# Substitutions in a helical minibinder against a cupin domain

A phenylalanine on a β-strand, with a second phenylalanine and a tyrosine nearby, marked the binding site on the target, a cupin domain-containing protein from Comamonadaceae. The binder was a 63-residue miniprotein that laid two helices across this site. All structures and binding effects described here were inferred by computation, and none was observed experimentally.

Target sequence: MNNPVTRISELSGAHTSPKHAVSSVRLLTSGPKVQAREFVVEVGQTVKWHSHSRIIDFCFCLEGVVVFEAANTESRACREQLLQPGEYCVIEAGIVHRLRAGSVACRYLLVQAGDKYDFDEASEAWLPS

Starting binder sequence: MTKEELERILKRLKKMQKLHKEIIVELFGPYLSDEQLEKIFSVIDKAFDRLRKKAREEYKKSQ

Folding the sequences together gives this model.
Amino acid sequence: MNNPVTRISELSGAHTSPKHAVSSVRLLTSGPKVQAREFVVEVGQTVKWHSHSRIIDFCFCLEGVVVFEAANTESRACREQLLQPGEYCVIEAGIVHRLRAGSVACRYLLVQAGDKYDFDEASEAWLPS
Amino acid sequence: MTKEELERILKRLKKMQKLHKEIIVELFGPYLSDEQLEKIFSVIDKAFDRLRKKAREEYKKSQ
């Protein structure tokens, strides 16, 4: 079986992690404006806090529960949204966010749209660990 | 689980599956070939097949 995490690292270049943070990331398709990836995240694994300056994310929960967290950097407050299978969320460009599994492993489809793919890791001490 | 509950779950899953595909086509279809769309659809279809299978198995266990 191919290791999707290895393929994503080779293709993206912009992801400085989370090669060891999630079970797998598989590139489904890529074009100039749209990329689509399938993520599998085990309990305890996290796609770390980050933002994209020019990318809008559509996160579709396919299996398990996805925990989406967003940080407001001005107020230093966080909000959380749980996604059940069949639910989705939209993450606007610039929003500092984190994705993790809930009480069971999750699988989600991430469709990213924008003109320049980036991954701006966020590491402020006030962000939940 | 009753048979009526199972049927409601299956109907809801069909609606959700259709909605996911409609969102993908409406928002991202202009940027993707039919082949690229089919790769995304395959992931969605497989996921909902697993959900339906799980729902049917839970129903059988409850009988």

At the start, binder helix 1 lay over target V34, F58, F60 and Y88, and helix 2 ran from target T29 toward L62, E63 and P85. Each round altered the running best and was compared with it.

## Round 1: R50W

R50W lowered predicted affinity sharply. In helix 2, R50 had formed a salt bridge with target E63, despite lying near the like-charged target R107. Tryptophan made no persistent contact, and the binder shifted, with I23 and I24 leaving target F60. Losing the charge pair may have loosened this end of the helix.

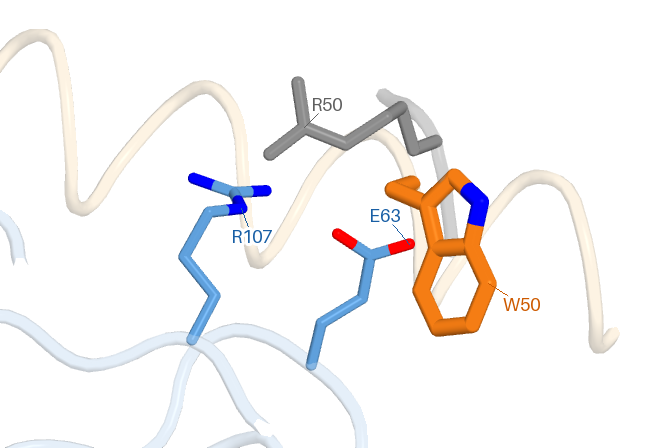
R50W near target E63 and R107, with the old side chain gray, the new one orange and target residues blue. In every panel, a dashed line is a polar contact in that particular model; the text counts only contacts that most of the models share.

## Round 2: I40A

I40A was a far poorer predicted binder. The helix 2 isoleucine had rested against target T29, A36 and L109, and the variant could not be placed reliably. A methyl group was probably too small to fill this largely nonpolar space.

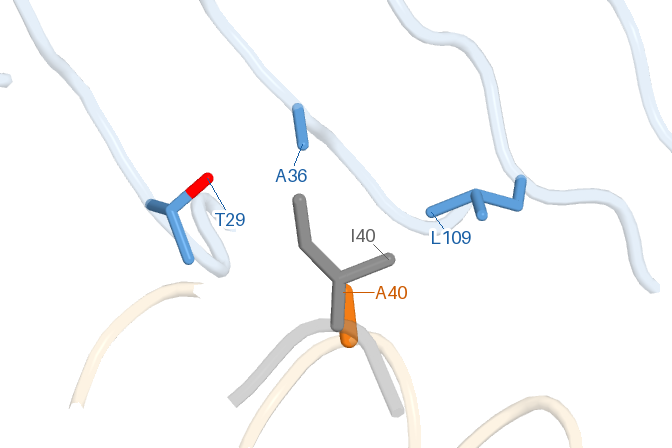
I40A with target T29, A36 and L109.

## Round 3: I40K

I40K also came out far behind in the prediction, again without a dependable binding mode. Lysine offered length but brought a charge toward target A36 and L109. Together, the two variants suggested that position 40 needed both bulk and hydrophobicity.

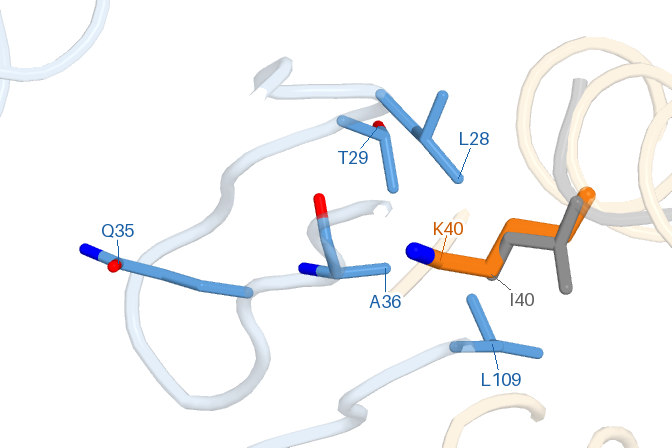
I40K, overlaid on the earlier pose, with target L28, T29, A36 and L109.

## Round 4: I23F/F28I

The predicted effect of I23F/F28I, both in helix 1, was negative. F23 retained the isoleucine's contacts with target F58, F60 and Y88. Binder I28 still touched target V34 and V111 but no longer reached F58 or A113. The missing ring was a plausible cause, although the substitutions were not tested separately.

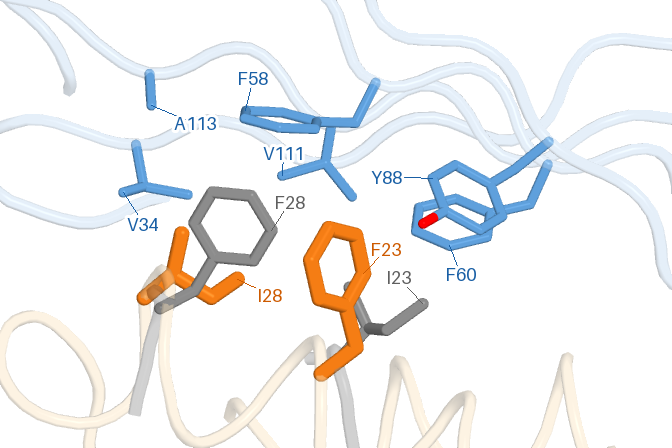
I23F/F28I with target V34, F58, F60, Y88, V111 and A113.

## Round 5: K18E/Q36N

Predicted affinity was higher with K18E/Q36N, which became the running best. Position 18 in helix 1 had no lasting target contact with either charge. In helix 2, the shorter N36 kept the glutamine's packing and hydrogen bond with target T29 but dropped its bond to the target S30 backbone, and binder I40 lost target L109. These contacts did not explain the gain, and neither substitution could be credited alone.

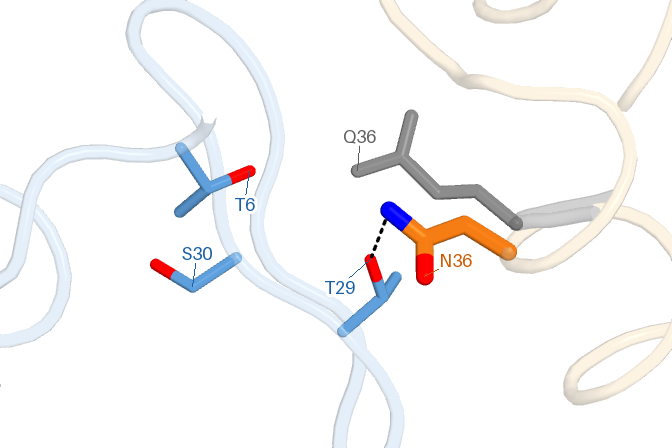
Q36N with target T6, T29 and S30.

## Round 6: F28N/I44V

F28N/I44V was a much poorer predicted binder, and its placement was uncertain. Binder F28 had covered target V34, F58, V111 and A113, while I44 in helix 2 had touched target L109. Both substitutions removed hydrophobic surface, so either could have contributed.

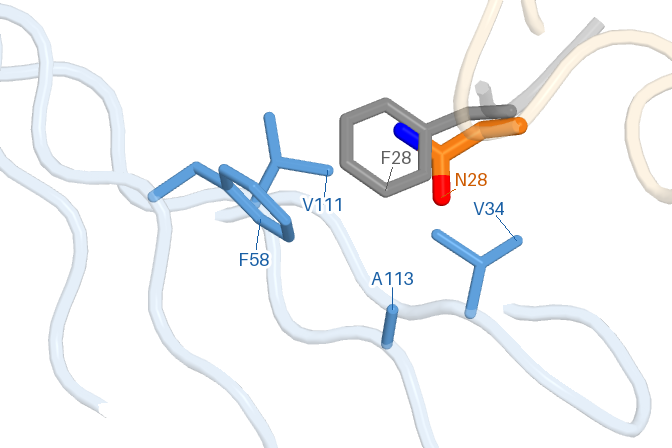
F28N with target V34, F58, V111 and A113.

## Round 7: V43T

V43T had a strongly negative predicted effect. Threonine preserved this helix 2 residue's packing against target L28 and E38 and added a hydrogen bond to target R26, while binder I23 lost target F58. The new bond may not have repaid the cost of placing a hydroxyl beside a leucine, and threonine is also a weak helix former.

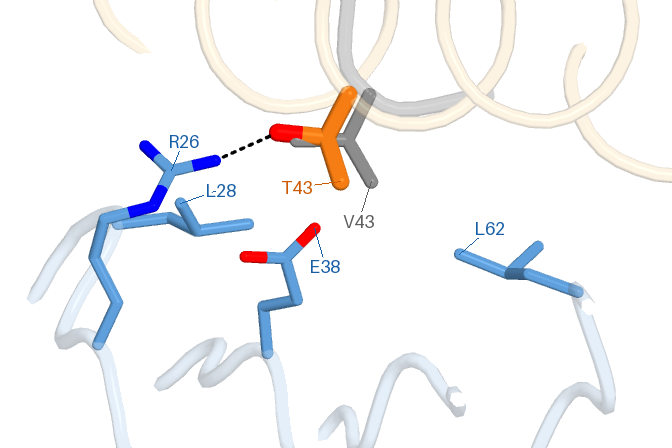
V43T with target R26, L28, E38 and L62.

## Round 8: L32S/N36Y

With L32S/N36Y, predicted affinity fell steeply, and no trustworthy pose emerged. L32, in the loop between the helices, had touched target V34, and N36 had hydrogen-bonded to target T29. Serine removed nonpolar bulk and tyrosine replaced a compact amide with a large ring, but their effects could not be separated.

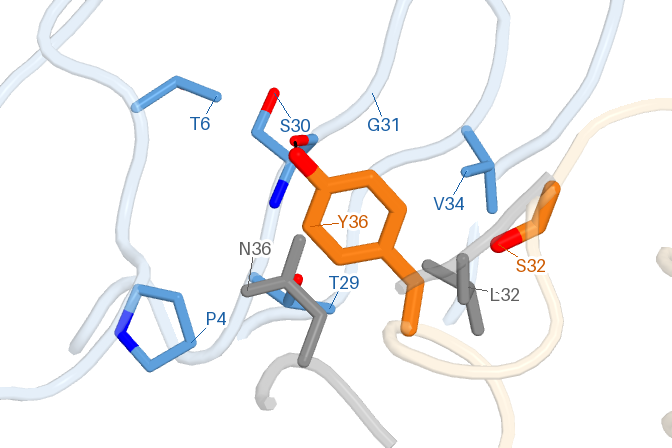
L32S/N36Y with target T29, S30, G31 and V34.

## Round 9: S33G

S33G came out far behind in the prediction. Neither residue at this loop position engaged the target consistently, so contacts offered no explanation. Serine often caps the start of a helix, and flexible glycine may have left the turn less well organized.

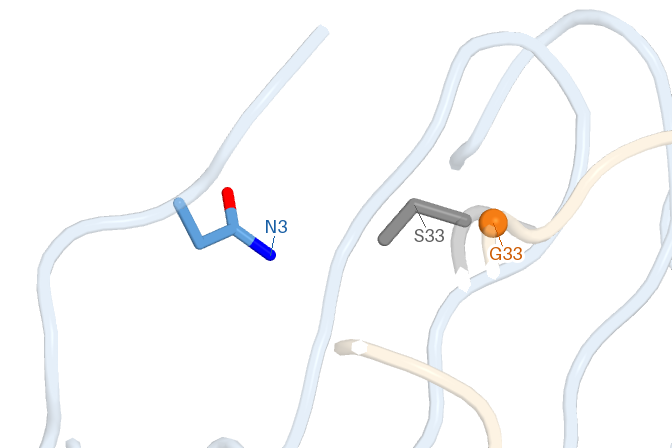
S33G with target N3.

## Round 10: L27V/S33R

L27V/S33R was a poorer predicted binder. In helix 1, V27 still met target F58, and binder R33, like the serine, had no stable partner. The contacts left the decline unexplained, though valine's lower helix propensity or the loss of the loop serine might have mattered.

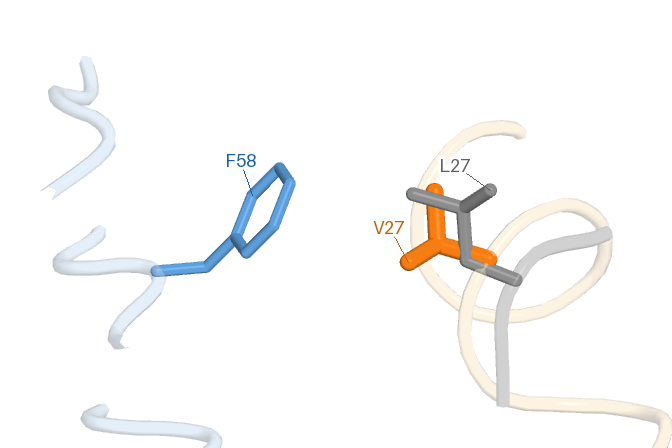
L27V with target F58.

## Round 11: F48Y

The predicted effect of F48Y was positive, and it was carried forward. The helix 2 phenylalanine had lain against target G86, whereas tyrosine only grazed target P85 and G86. Binder F28 gained target F60, and A47 and R50 packed against target E63; binder M16 and H20 left target G86, and I23 left target F58. The benefit may have come from this redistribution, since the new hydroxyl showed no bond of its own.

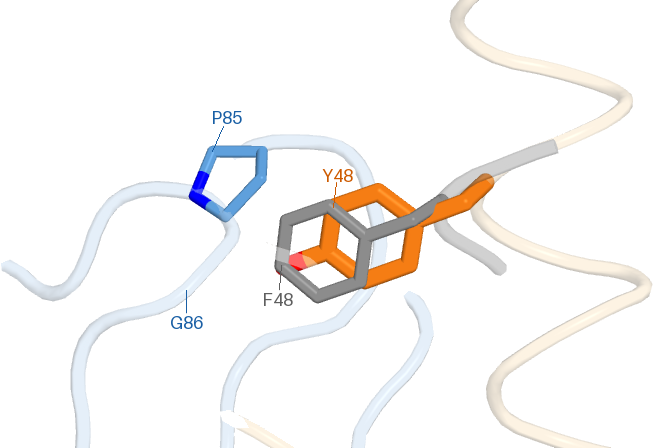
F48Y with target P85 and G86.

## Round 12: Y31F

Y31F left predicted affinity essentially unchanged and was not adopted. At the end of helix 1, phenylalanine kept the tyrosine's contacts with target K33 and V34 and added target V5. The hydroxyl appeared dispensable.

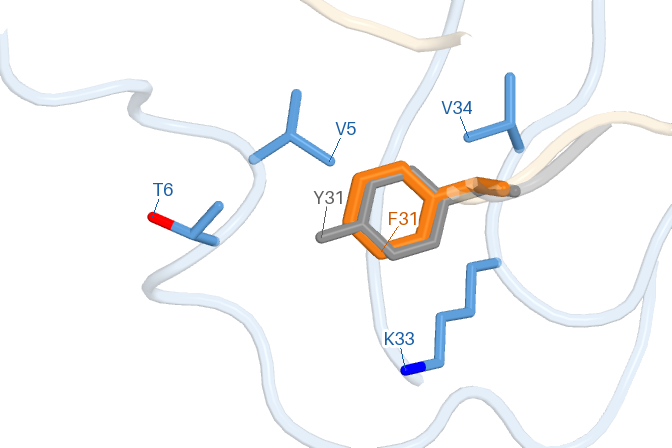
Y31F with target V5, K33 and V34.

## Round 13: L32V

L32V came out behind in the prediction. The loop residue still touched target V34, and binder H20 and I44 even regained target G86 and L109, respectively. The contacts did not account for the result; a shorter, β-branched side chain may have suited the turn less well.

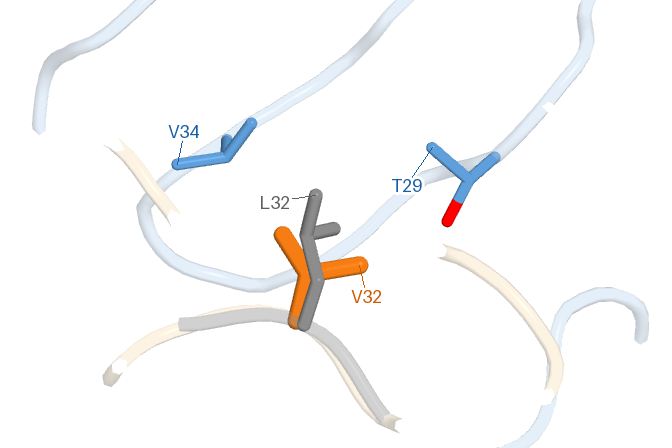
L32V with target T29 and V34.

## Round 14: F28H

Predicted affinity was much lower for F28H. The binder phenylalanine had spanned target V34, F58, F60 and V111, but histidine retained only F58 and V111. As a lone substitution, it indicated that a smaller, polar ring was a poor match for this hydrophobic patch.

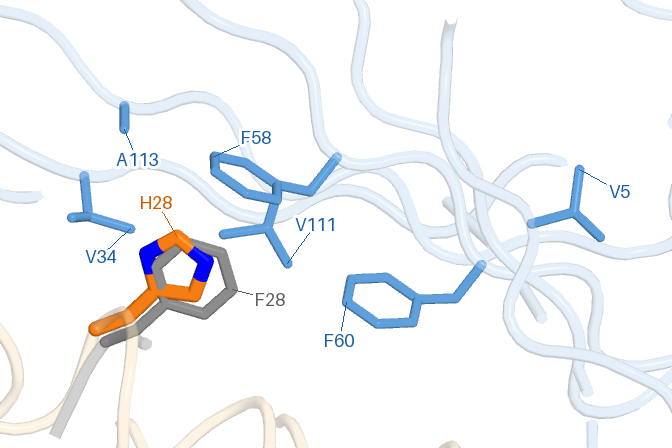
F28H with target V34, F58, F60 and V111.

## Round 15: H20R

H20R was a better predicted binder and became the running best. In helix 1, histidine had touched only target F60; arginine kept that contact, added target Y88 and hydrogen-bonded to the target G86 backbone. Its long side chain could plausibly lie along the rings while reaching a polar partner. The binder also shifted, moving I23 and I24 from target F60 to F58, and L27 from target F58 to V90.

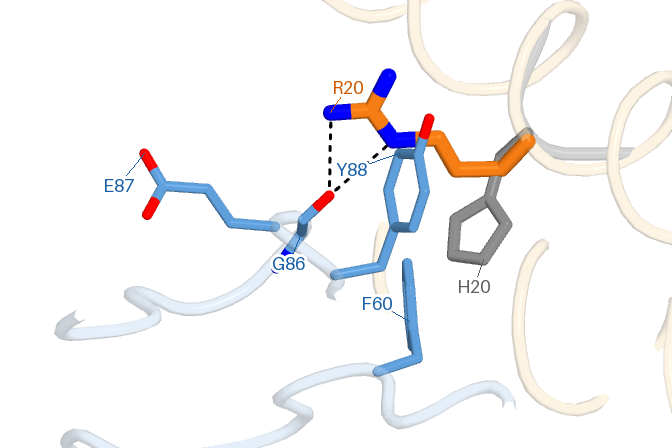
H20R with target F60, G86, E87 and Y88, the old binder overlaid on the new pose.

## Round 16: Y48N

Y48N had a negative predicted effect. In the running best, binder Y48 now lay against target F60 and G86 and hydrogen-bonded to the G86 backbone. Asparagine maintained none of this, and the binder moved, with R20 leaving target Y88 and both I23 and I24 leaving target F58. The small amide probably lacked the ring's reach and packing surface.

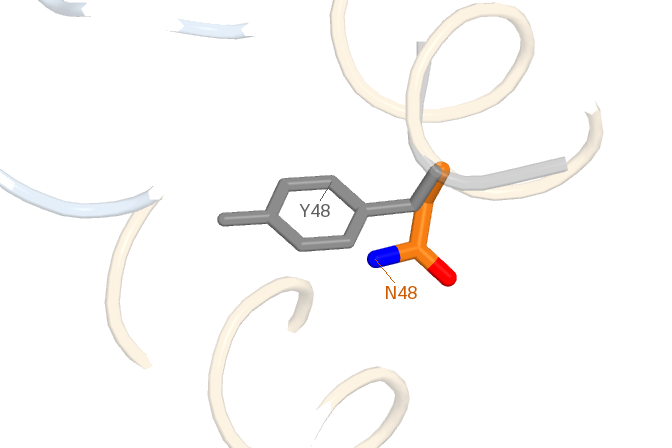
Y48N, with the old binder overlaid on the new pose and no target residue near enough to draw.

## Round 17: L32D/K39L

Predicted affinity was lower with L32D/K39L. Aspartate gave up the loop's contact with target V34, while L39 in helix 2 kept the lysine's contact with target T29 and added target V5. A charge in place of the loop leucine may have outweighed the added packing, but the pair did not isolate this.

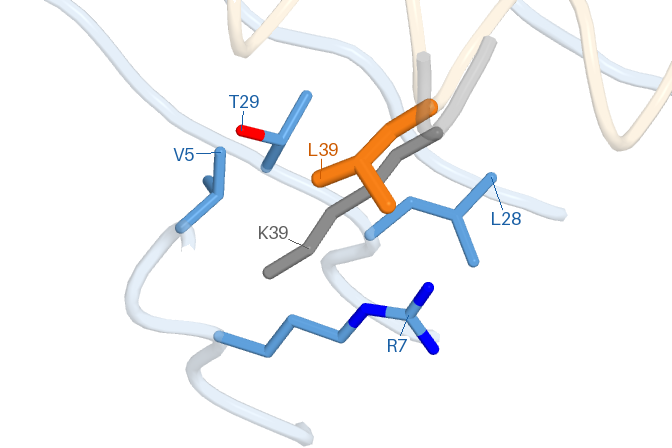
K39L with target V5, R7, L28 and T29.

## Round 18: Y31F

Y31F, now in the design containing R20, again came out about level in the prediction and was not kept. Both rings touched target K33, V34 and A113, consistent with the ring mattering more than its hydroxyl.

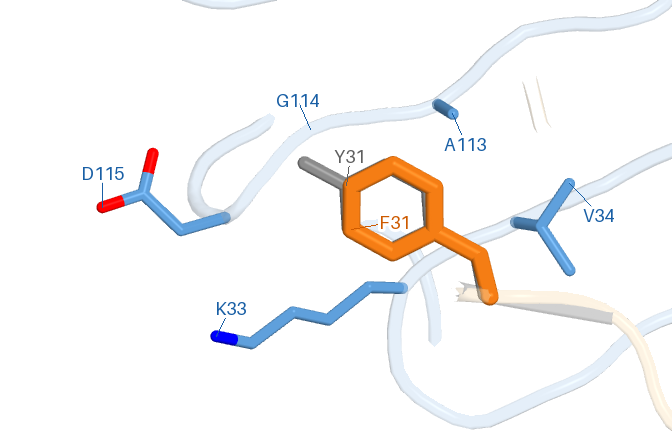
Y31F with target K33, V34 and A113.

## Round 19: F28K/R50W

F28K/R50W was a far poorer predicted binder. Binder K28 lost the phenylalanine's hold on target F58, V111 and A113, while W50 packed against target E63, which the arginine had only brushed. The pose changed, and binder R20 lost its bond to target G86. Lysine probably suited the nonpolar patch poorly, but R50W had earlier been costly alone, so the cause remained ambiguous.

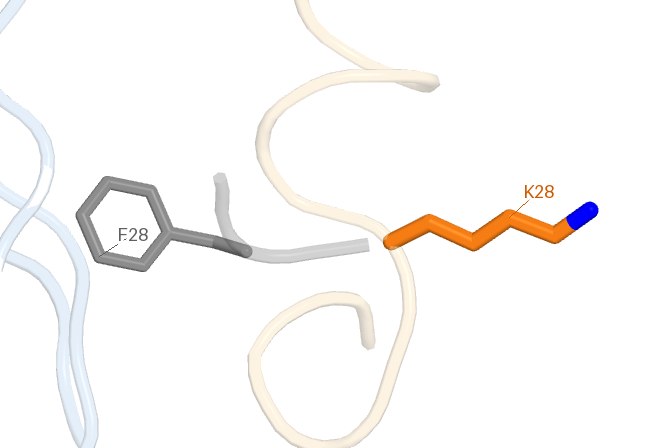
F28K, with the old binder overlaid on the new pose and no target residue near enough to draw.

## The design carrying K18E/H20R/Q36N/F48Y

The overall best was the design from round 15. Its predicted affinity was far higher than that of the starting binder, and its interface was modelled with confidence.

Final binder sequence: MTKEELERILKRLKKMQELRKEIIVELFGPYLSDENLEKIFSVIDKAYDRLRKKAREEYKKSQ

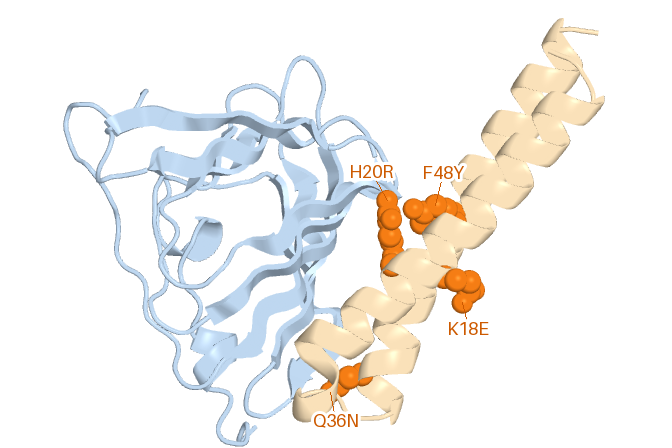
The final complex, with the target pale blue, the binder pale orange and side chains differing from the start as orange spheres.

## What the predictions favored at this site

The predictions favored hydrophobic coverage of the target's strands. Binder F28 lay on target F58, V111 and A113, and binder I40 on target T29, A36 and V111; every design replacing either was a poorer predicted binder. Aliphatic residues completed the surface, with binder I23, I24 and L27 over target F58, Y88 and V90, binder V43 on target L62 and L109, and binder I44 and A47 on target F60.

At the edges, the predictions favored side chains that combined packing with hydrogen bonding. Binder R20 and Y48 both touched target F60 and bonded to the target G86 backbone. Binder N36 bonded to target T29 and the S30 backbone, although its benefit was never separated from that of K18E. Near target V34, either tyrosine or phenylalanine served at binder position 31, and leucine was preferred at position 32.

The predictions argued against smaller or more polar residues at binder positions 28, 40 and 48, threonine at 43, glycine at 33 and tryptophan at 50. An added contact was not enough in itself: V43T gained a hydrogen bond and still had much lower predicted affinity.